Interviewer: The target is a predicted nucleic acid-binding protein with a PIN domain, from Branchiibius hedensis.

Target sequence: MTFWTNSAATTDVLYLDTSAFLDRLFRQKDHGAVTDALMAAQRAGEPVVSSRLLRLEARRTQLRVGADWPAMDRQVRELHLLPVNEDVWRAAFDIEVHVKTLDALHLATCRLVGARLLSSDEQLRSAAAALGVPIA

Starting nanobody, numbered sequentially along the chain: QVKLEESGGGLVQAGGSLRLSCAASGRTNYIYPAGWFRQTPGKERELVAAIRWLSGRTHYADSVKGRFTISRDNAKSTVYLQMNSLKPEDTAVYYCAAKLGLNSPPYWGPGTQVTVSS

Computed backbone of the complex, before any changes:
Amino acid sequence: MTFWTNSAATTDVLYLDTSAFLDRLFRQKDHGAVTDALMAAQRAGEPVVSSRLLRLEARRTQLRVGADWPAMDRQVRELHLLPVNEDVWRAAFDIEVHVKTLDALHLATCRLVGARLLSSDEQLRSAAAALGVPIA
Amino acid sequence: QVKLEESGGGLVQAGGSLRLSCAASGRTNYIYPAGWFRQTPGKERELVAAIRWLSGRTHYADSVKGRFTISRDNAKSTVYLQMNSLKPEDTAVYYCAAKLGLNSPPYWGPGTQVTVSS
């Protein structure tokens, strides 16, 4: 394996999906593990990225639970959100394991940038493992 | 599609310096990794230096460590190779390469000649 190809030993980008973001934000069951992973990435100088889907999903969750959007959006705006472009769309379309549509877009974005996945969604983590996406 | 264009090659005396640039255009949001390869006639293309776009982490061939520096400019979608202390054995065609993802096939530039005279 070389620096030119993806390897678990050489991944240096952390992909934060919406489930992990919300678990940390709302201090849900896995919030401690998510916070620990984010702090470790910060100490290592590793960028943390996500998809602009995260902002949309967070807004839909905010409306459902009645949370404070300005405060929530401040946390979202600190993230480096990658676009959902045609490359992401095609990569998501070509995923051969069953996942929900938005999860496929998250996985596709994660794979395209060679990141390891930080998620608290067990079904998404299982799909990622089946696709060879490293798990944080 | 991604298009890569190299510039900065040329003739230089041994001990001199050159800076190669590789401008990427098209769908460049996910260039990952990017790098420089070189090839002399009759030999296989070899990796010289690579950079992971998002993290900025770098890799160098042993023959160029300490002399060459790869870098990128996020705003310009451009990768650079600063080549110092050049030796005649650095003479080659230098190719820029980039991937849209670590598992995708690379895109290649047309190459630029670097010639180091003794």

Designer: Every structure and every statement about binding here comes from computation, not measurement.

Interviewer: The first step pairs R27Y with A97P. Would that likely compromise the binder's hold on the target?

Designer: Yes, the predicted hold is far weaker. Arg27 in CDR1 starts against target Glu86, and Ala97 in CDR3 against target Trp4. Tyrosine removes a positive charge beside an acidic residue, while proline constrains the backbone. Either could hurt, and the variant has no reliable pose to tell them apart.

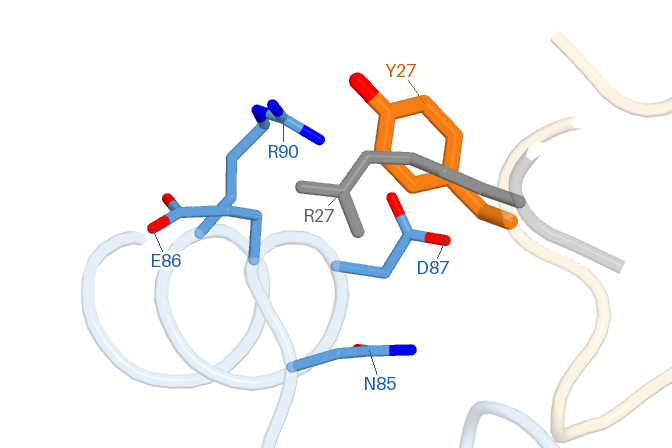
R27Y near target Glu86, Asp87 and Arg90, with the old side chain gray, the new one orange and target residues blue. Each close-up shows one of several predicted models, with close polar atoms joined by dashes; the discussion ignores those that don't recur across predictions.

Interviewer: Is a variant with R52E, L100I and L102V worth synthesizing for tighter binding?

Designer: No, it is predicted to bind far worse. Arg52 in CDR2 hydrogen-bonds to target Thr10 and the backbone of Phe3, and glutamate cannot donate those bonds. In CDR3, Leu100 only grazes the target, while Leu102 rests on its Thr5, Asn6 and Gly114. I suspect the charge reversal, but the swaps come together and the model finds no convincing placement.

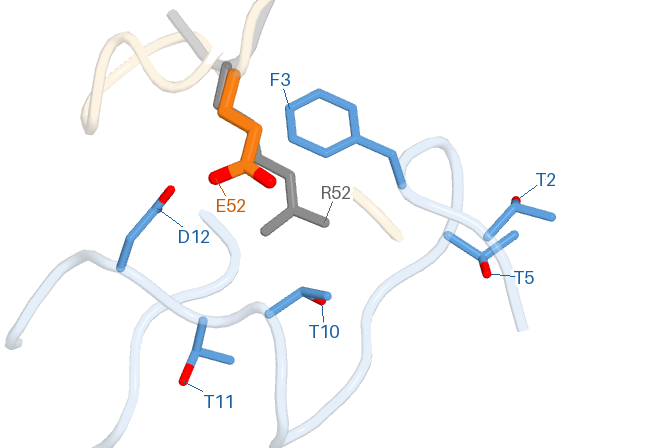
R52E, laid onto the earlier pose, near target Phe3, Thr10 and Asp12.

Interviewer: Any binding penalty from I51V, R52S and L54K together?

Designer: Yes, a large predicted penalty. All three are in CDR2. Ile51 hardly reaches the target, but serine is probably too short for Arg52's hydrogen bonds, and lysine puts a charge where Leu54 meets target Val13 and Val113. The pose becomes uncertain, so these remain possible causes.

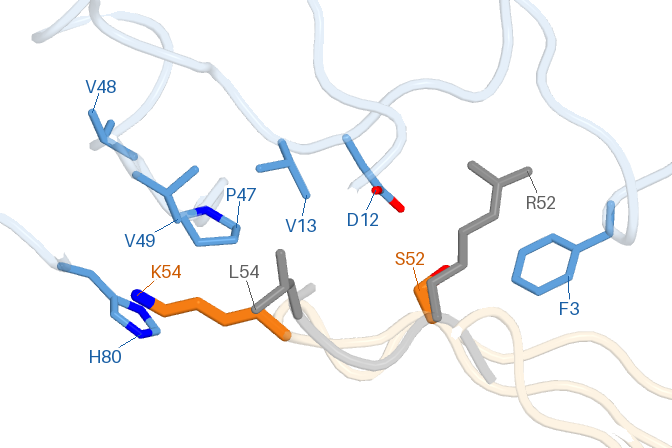
R52S and L54K, laid onto the earlier pose, near target Phe3, Asp12 and Val13.

Interviewer: Suppose I say G101D would impair recognition of the target. True?

Designer: True, predicted recognition is severely impaired. Gly101 in CDR3 just brushes target Leu112. Aspartate may crowd that greasy neighbor with a charge, or the loop may need glycine's backbone freedom. Without a dependable pose, I cannot say which.

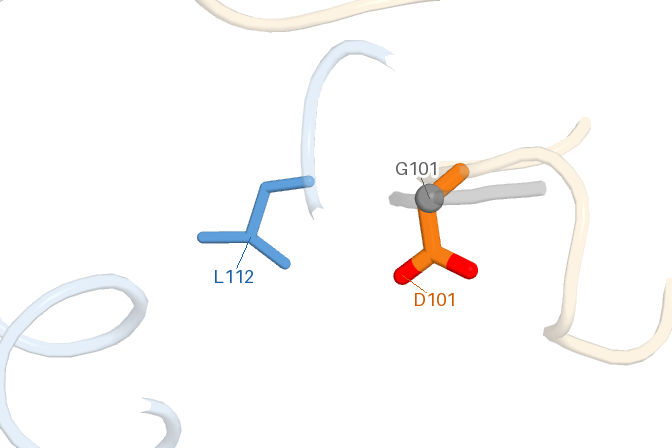
G101D beside target Leu112.

Interviewer: Pick the word for binding with R57N and T58S: stronger or weaker?

Designer: Neither; it is predicted to be about equal, so the start remains the incumbent. In CDR2, Arg57 forms salt bridges with target Asp12 and Glu46. Asparagine gives those up but hydrogen-bonds to Asp12 and lies against Phe3. Position 58 skims Phe3 either way. Elsewhere, binder Arg27 gains a salt bridge to target Asp87, and binder Leu102 leaves Gly114. Gains and losses may cancel.

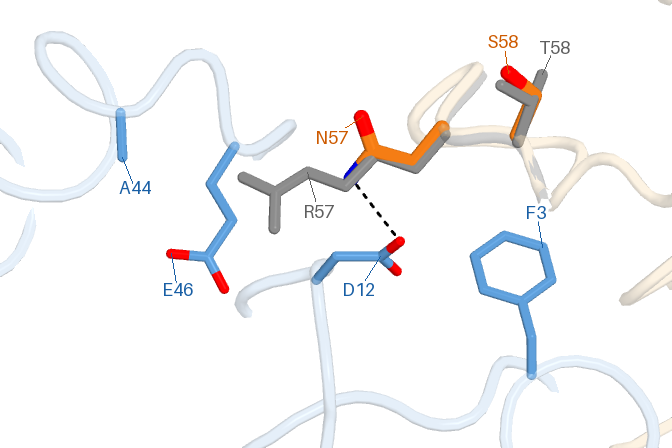
R57N and T58S near target Phe3, Asp12 and Glu46.

Interviewer: Is binding lower or higher after L54H?

Designer: Lower, in the prediction. Leu54 sits against target Val13 and Val113, a hydrophobic surface that suits an aliphatic side chain. Histidine is flatter and more polar, and the variant cannot be placed with confidence. A preference for nonpolar packing would fit both this swap and the earlier lysine.

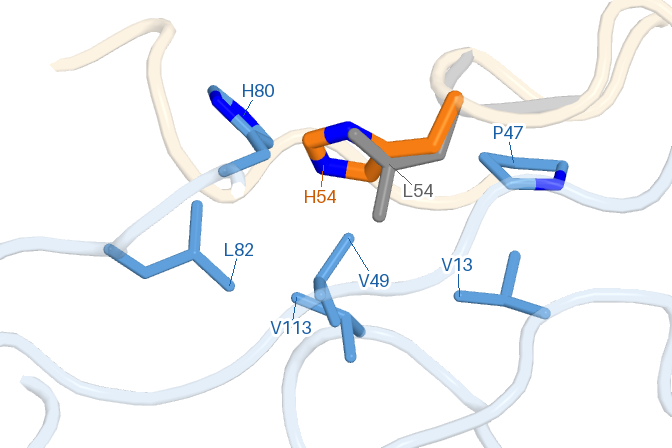
L54H near target Val13, Pro47 and Val113.

Interviewer: Would A97T with L102G be likely to loosen the binder's hold?

Designer: Yes, the modelled hold loosens greatly. Threonine adds a branched, polar group where Ala97 meets target Trp4. Glycine removes the side chain that lies on target Thr5, Asn6 and Gly114. Crowding or lost contact could be responsible, but no trustworthy pose emerges.

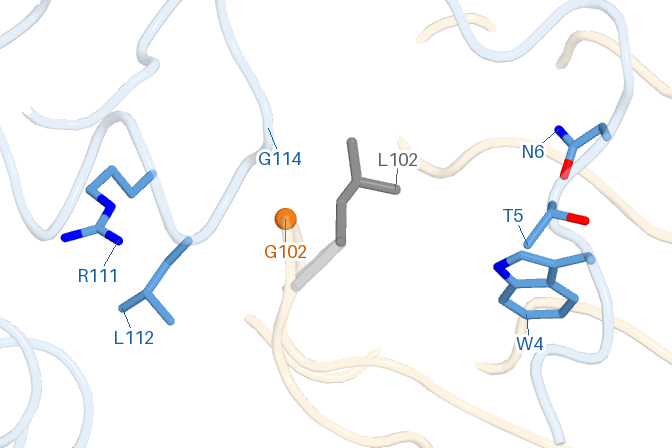
L102G near target Thr5, Asn6 and Gly114.

Interviewer: If I want tighter binding, should I make the variant with R27K and A50M?

Designer: No, it probably binds worse. Lysine keeps the positive charge near target Glu86, though with less reach than arginine. Ala50 in CDR2 fits against target Phe3 and Trp4, where methionine may be too bulky. The placement is unreliable, and neither swap is isolated.

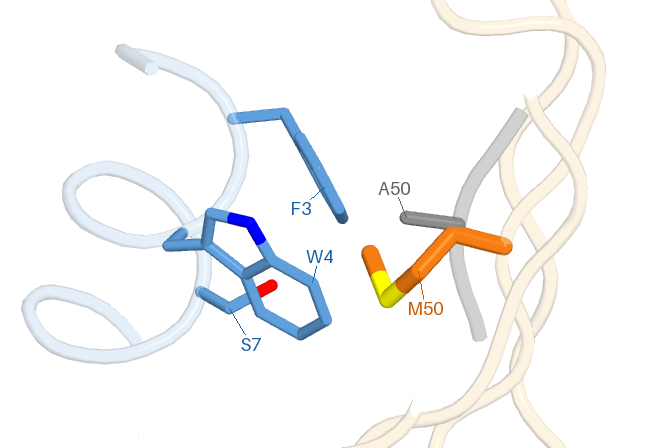
A50M near target Phe3, Trp4 and Ser7.

Interviewer: Is there any penalty from A34M with L102K?

Designer: None; the prediction shows a large bonus, and this becomes the incumbent. Position 34 in CDR1 barely meets target Trp4 before or after. Lys102 trades leucine's packing for glancing contacts with target residues Thr5 through Ala8, Arg111 and Leu112. Binder Arg27 gains a salt bridge to target Asp87, while binder Arg52 loses its contacts with Thr10. These changes do not clearly explain so large a gain, and neither swap can take the credit alone.

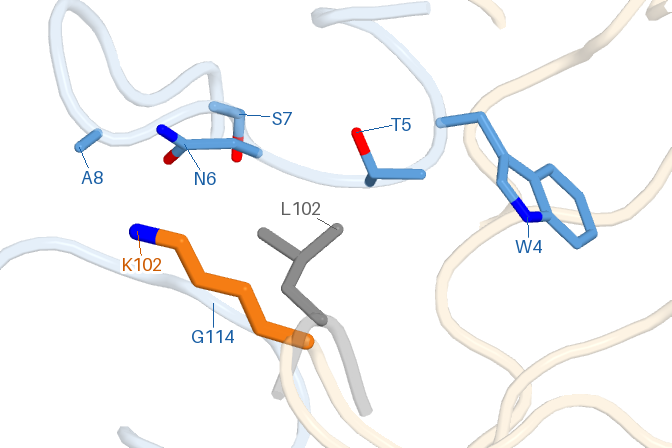
L102K near target Thr5, Asn6, Ser7 and Gly114.

Interviewer: On this incumbent, R27Y alone would impair recognition. True or not?

Designer: True, and the predicted loss is large. Arg27 now pairs with target Asp87, despite the like charge of target Arg90 nearby. Tyrosine cannot form that salt bridge, and the pose is no longer well defined. With the swap isolated, I infer that arginine suits this acidic stretch of helix.

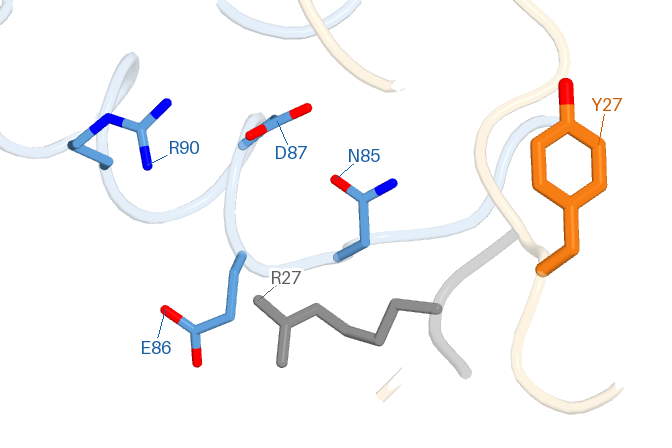
R27Y near target Glu86, Asp87 and Arg90.

Interviewer: Stronger or weaker binding with Y30W?

Designer: Much weaker, as computed. Tyr30 in CDR1 nestles among target Leu82, Pro83, Asn85, Val88, Thr109, Leu112 and Val113, and hydrogen-bonds to the Pro83 backbone. That mostly hydrophobic pocket suits a ring with a polar tip. Tryptophan is larger and lacks the hydroxyl, so it may fit less well, though its placement is uncertain.

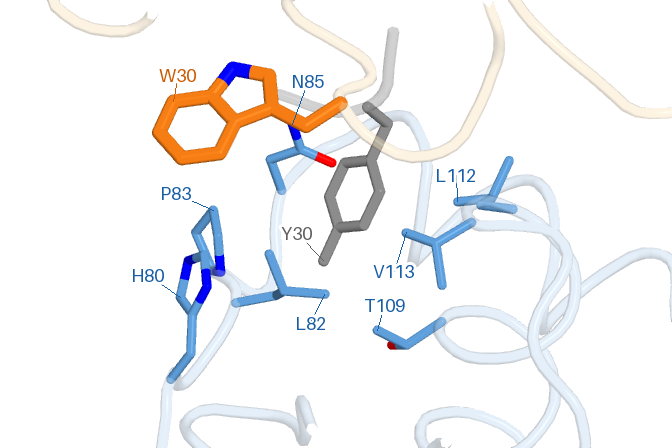
Y30W, laid onto the earlier pose, among target Leu82, Pro83, Leu112 and Val113.

Interviewer: Does S104G leave binding lower or higher?

Designer: Higher, by prediction, so it joins A34M and L102K in the incumbent. Neither serine nor glycine at this CDR3 position keeps a steady contact with the target, so contacts do not explain the gain. Glycine might let the loop adopt a more favorable shape.

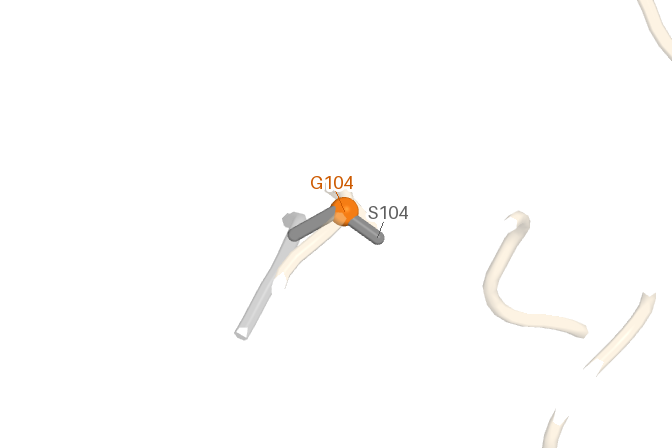
S104G, with no target residue close enough to be drawn.

Interviewer: Would R27Y with S55G compromise the hold?

Designer: Yes, the expected hold is far weaker, with no credible pose. Tyrosine again removes the salt bridge to target Asp87. Ser55 in CDR2 hydrogen-bonds to target Asp12 and touches Pro47, and glycine has no hydroxyl to offer. R27Y already scores poorly alone, so this says little about S55G.

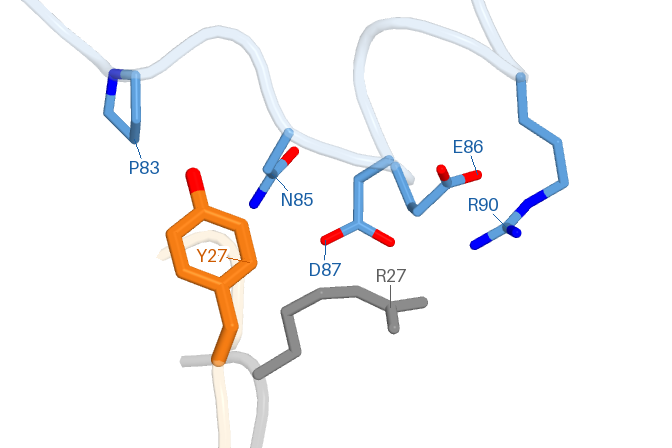
R27Y, laid onto the earlier pose, near target Glu86, Asp87 and Arg90.

Interviewer: Is the combination of N29D, P33A and K99E worth making?

Designer: Yes, likely worth it. Predicted binding improves, and all three enter the incumbent. In CDR1, Asp29 stays on target Pro83 but loses asparagine's hydrogen bond to Asn85, and Ala33 stays on Trp4 as proline did. In CDR3, Lys99 rests on Trp4, whereas Glu99 also hydrogen-bonds to it and reaches Phe3.

The pose shifts too. Binder Ala50 and Arg52 leave target Phe3, and Arg52 gains a hydrogen bond to the target's Val113 backbone. Glutamate is a good hydrogen-bond acceptor and may help secure Trp4, but the gain belongs to the set.

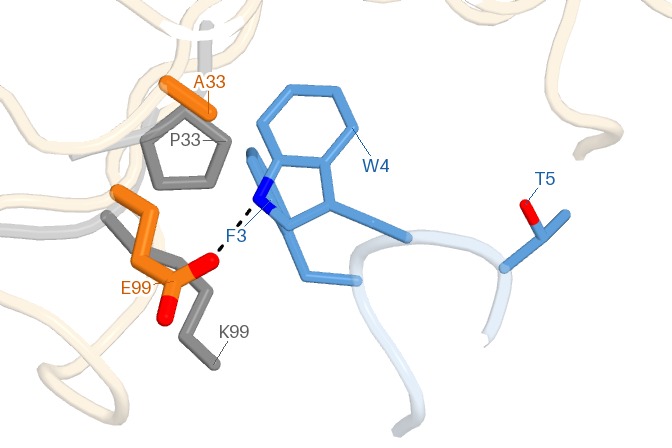
K99E and P33A near target Phe3, Trp4 and Thr5.

Interviewer: Do Y30W and A97S together carry a binding penalty?

Designer: Yes, a heavy one in the model. Trp30 touches the same pocket residues as tyrosine, but exchanges the hydrogen bond to the target's Pro83 backbone for one to Asn85. Ser97 loses alanine's faint contact with target Phe3 and Trp4. Binder Asp29 gains a bond to Asn85, while Arg27 stops packing against Asp87 and Glu99 against Phe3. Given the earlier result for Y30W alone, filling this pocket seems insufficient; tyrosine's shape and backbone bond may both matter.

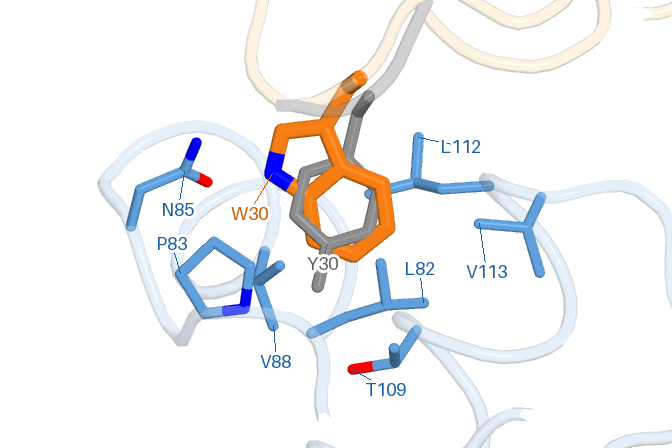
Y30W among target Leu82, Pro83, Asn85 and Val113.

Interviewer: My claim is that A33F with H59Y would impair recognition. True?

Designer: Not true; predicted recognition stays about steady, and the incumbent stands. Phe33 lies on target Trp4, as alanine does. In CDR2, Tyr59 packs against target Thr5 but loses histidine's hydrogen bond to it. Binder Asp29 gains a bond to Asn85 and Arg52 one to the Gly114 backbone, while Glu99 leaves Phe3. The larger rings seem tolerated without a net benefit.

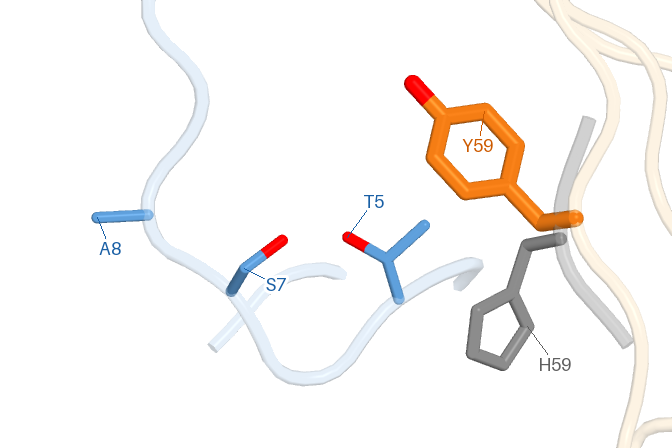
H59Y near target Thr5, Ser7 and Ala8.

Interviewer: Which design is best overall?

Designer: The one carrying N29D, P33A, A34M, K99E, L102K and S104G. It is predicted to bind far better than the start, with a confidently modelled interface.

Final sequence: QVKLEESGGGLVQAGGSLRLSCAASGRTDYIYAMGWFRQTPGKERELVAAIRWLSGRTHYADSVKGRFTISRDNAKSTVYLQMNSLKPEDTAVYYCAAELGKNGPPYWGPGTQVTVSS

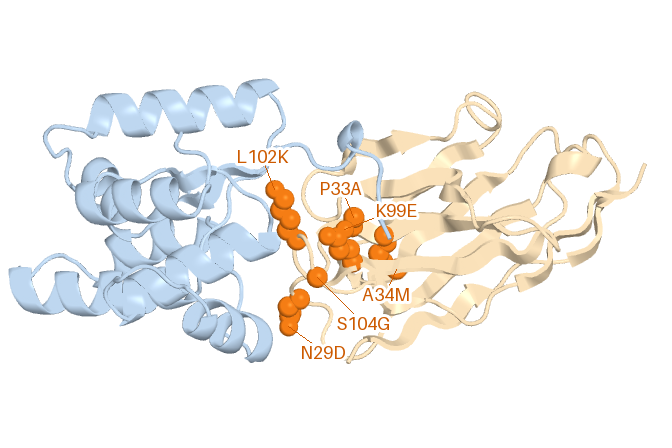
The whole final complex, with the target pale blue, the binder pale orange and the side chains that differ from the start as orange spheres.

Interviewer: What does this target want from a binder?

Designer: The predictions favor Tyr30 in the pocket around target Leu82, Val88 and Leu112, bonded to the Pro83 backbone. They favor Arg27 opposite target Asp87, and nonpolar Leu54 against target Val13 and Val113. Single swaps support those choices, along with glycine at binder positions 101 and 104.

The modelled contacts also suggest hydrogen-bond donors around target Asp12, supplied by binder Arg52, Ser55 and Arg57, although asparagine seems tolerated at 57. Target Phe3 and Trp4 are cradled by binder Ala33, Ala50 and Glu99, with framework Phe37 and Leu47. Binder Lys102 lies on target Gly114 and makes a backbone bond to Leu112. Glu99, Lys102 and Met34 are supported only as parts of combinations.

The predictions argue against tyrosine at binder position 27, tryptophan at 30, histidine at 54 and aspartate at 101. Replacing Ala50, Arg52 or Ala97 also looks risky, though those swaps always come with others.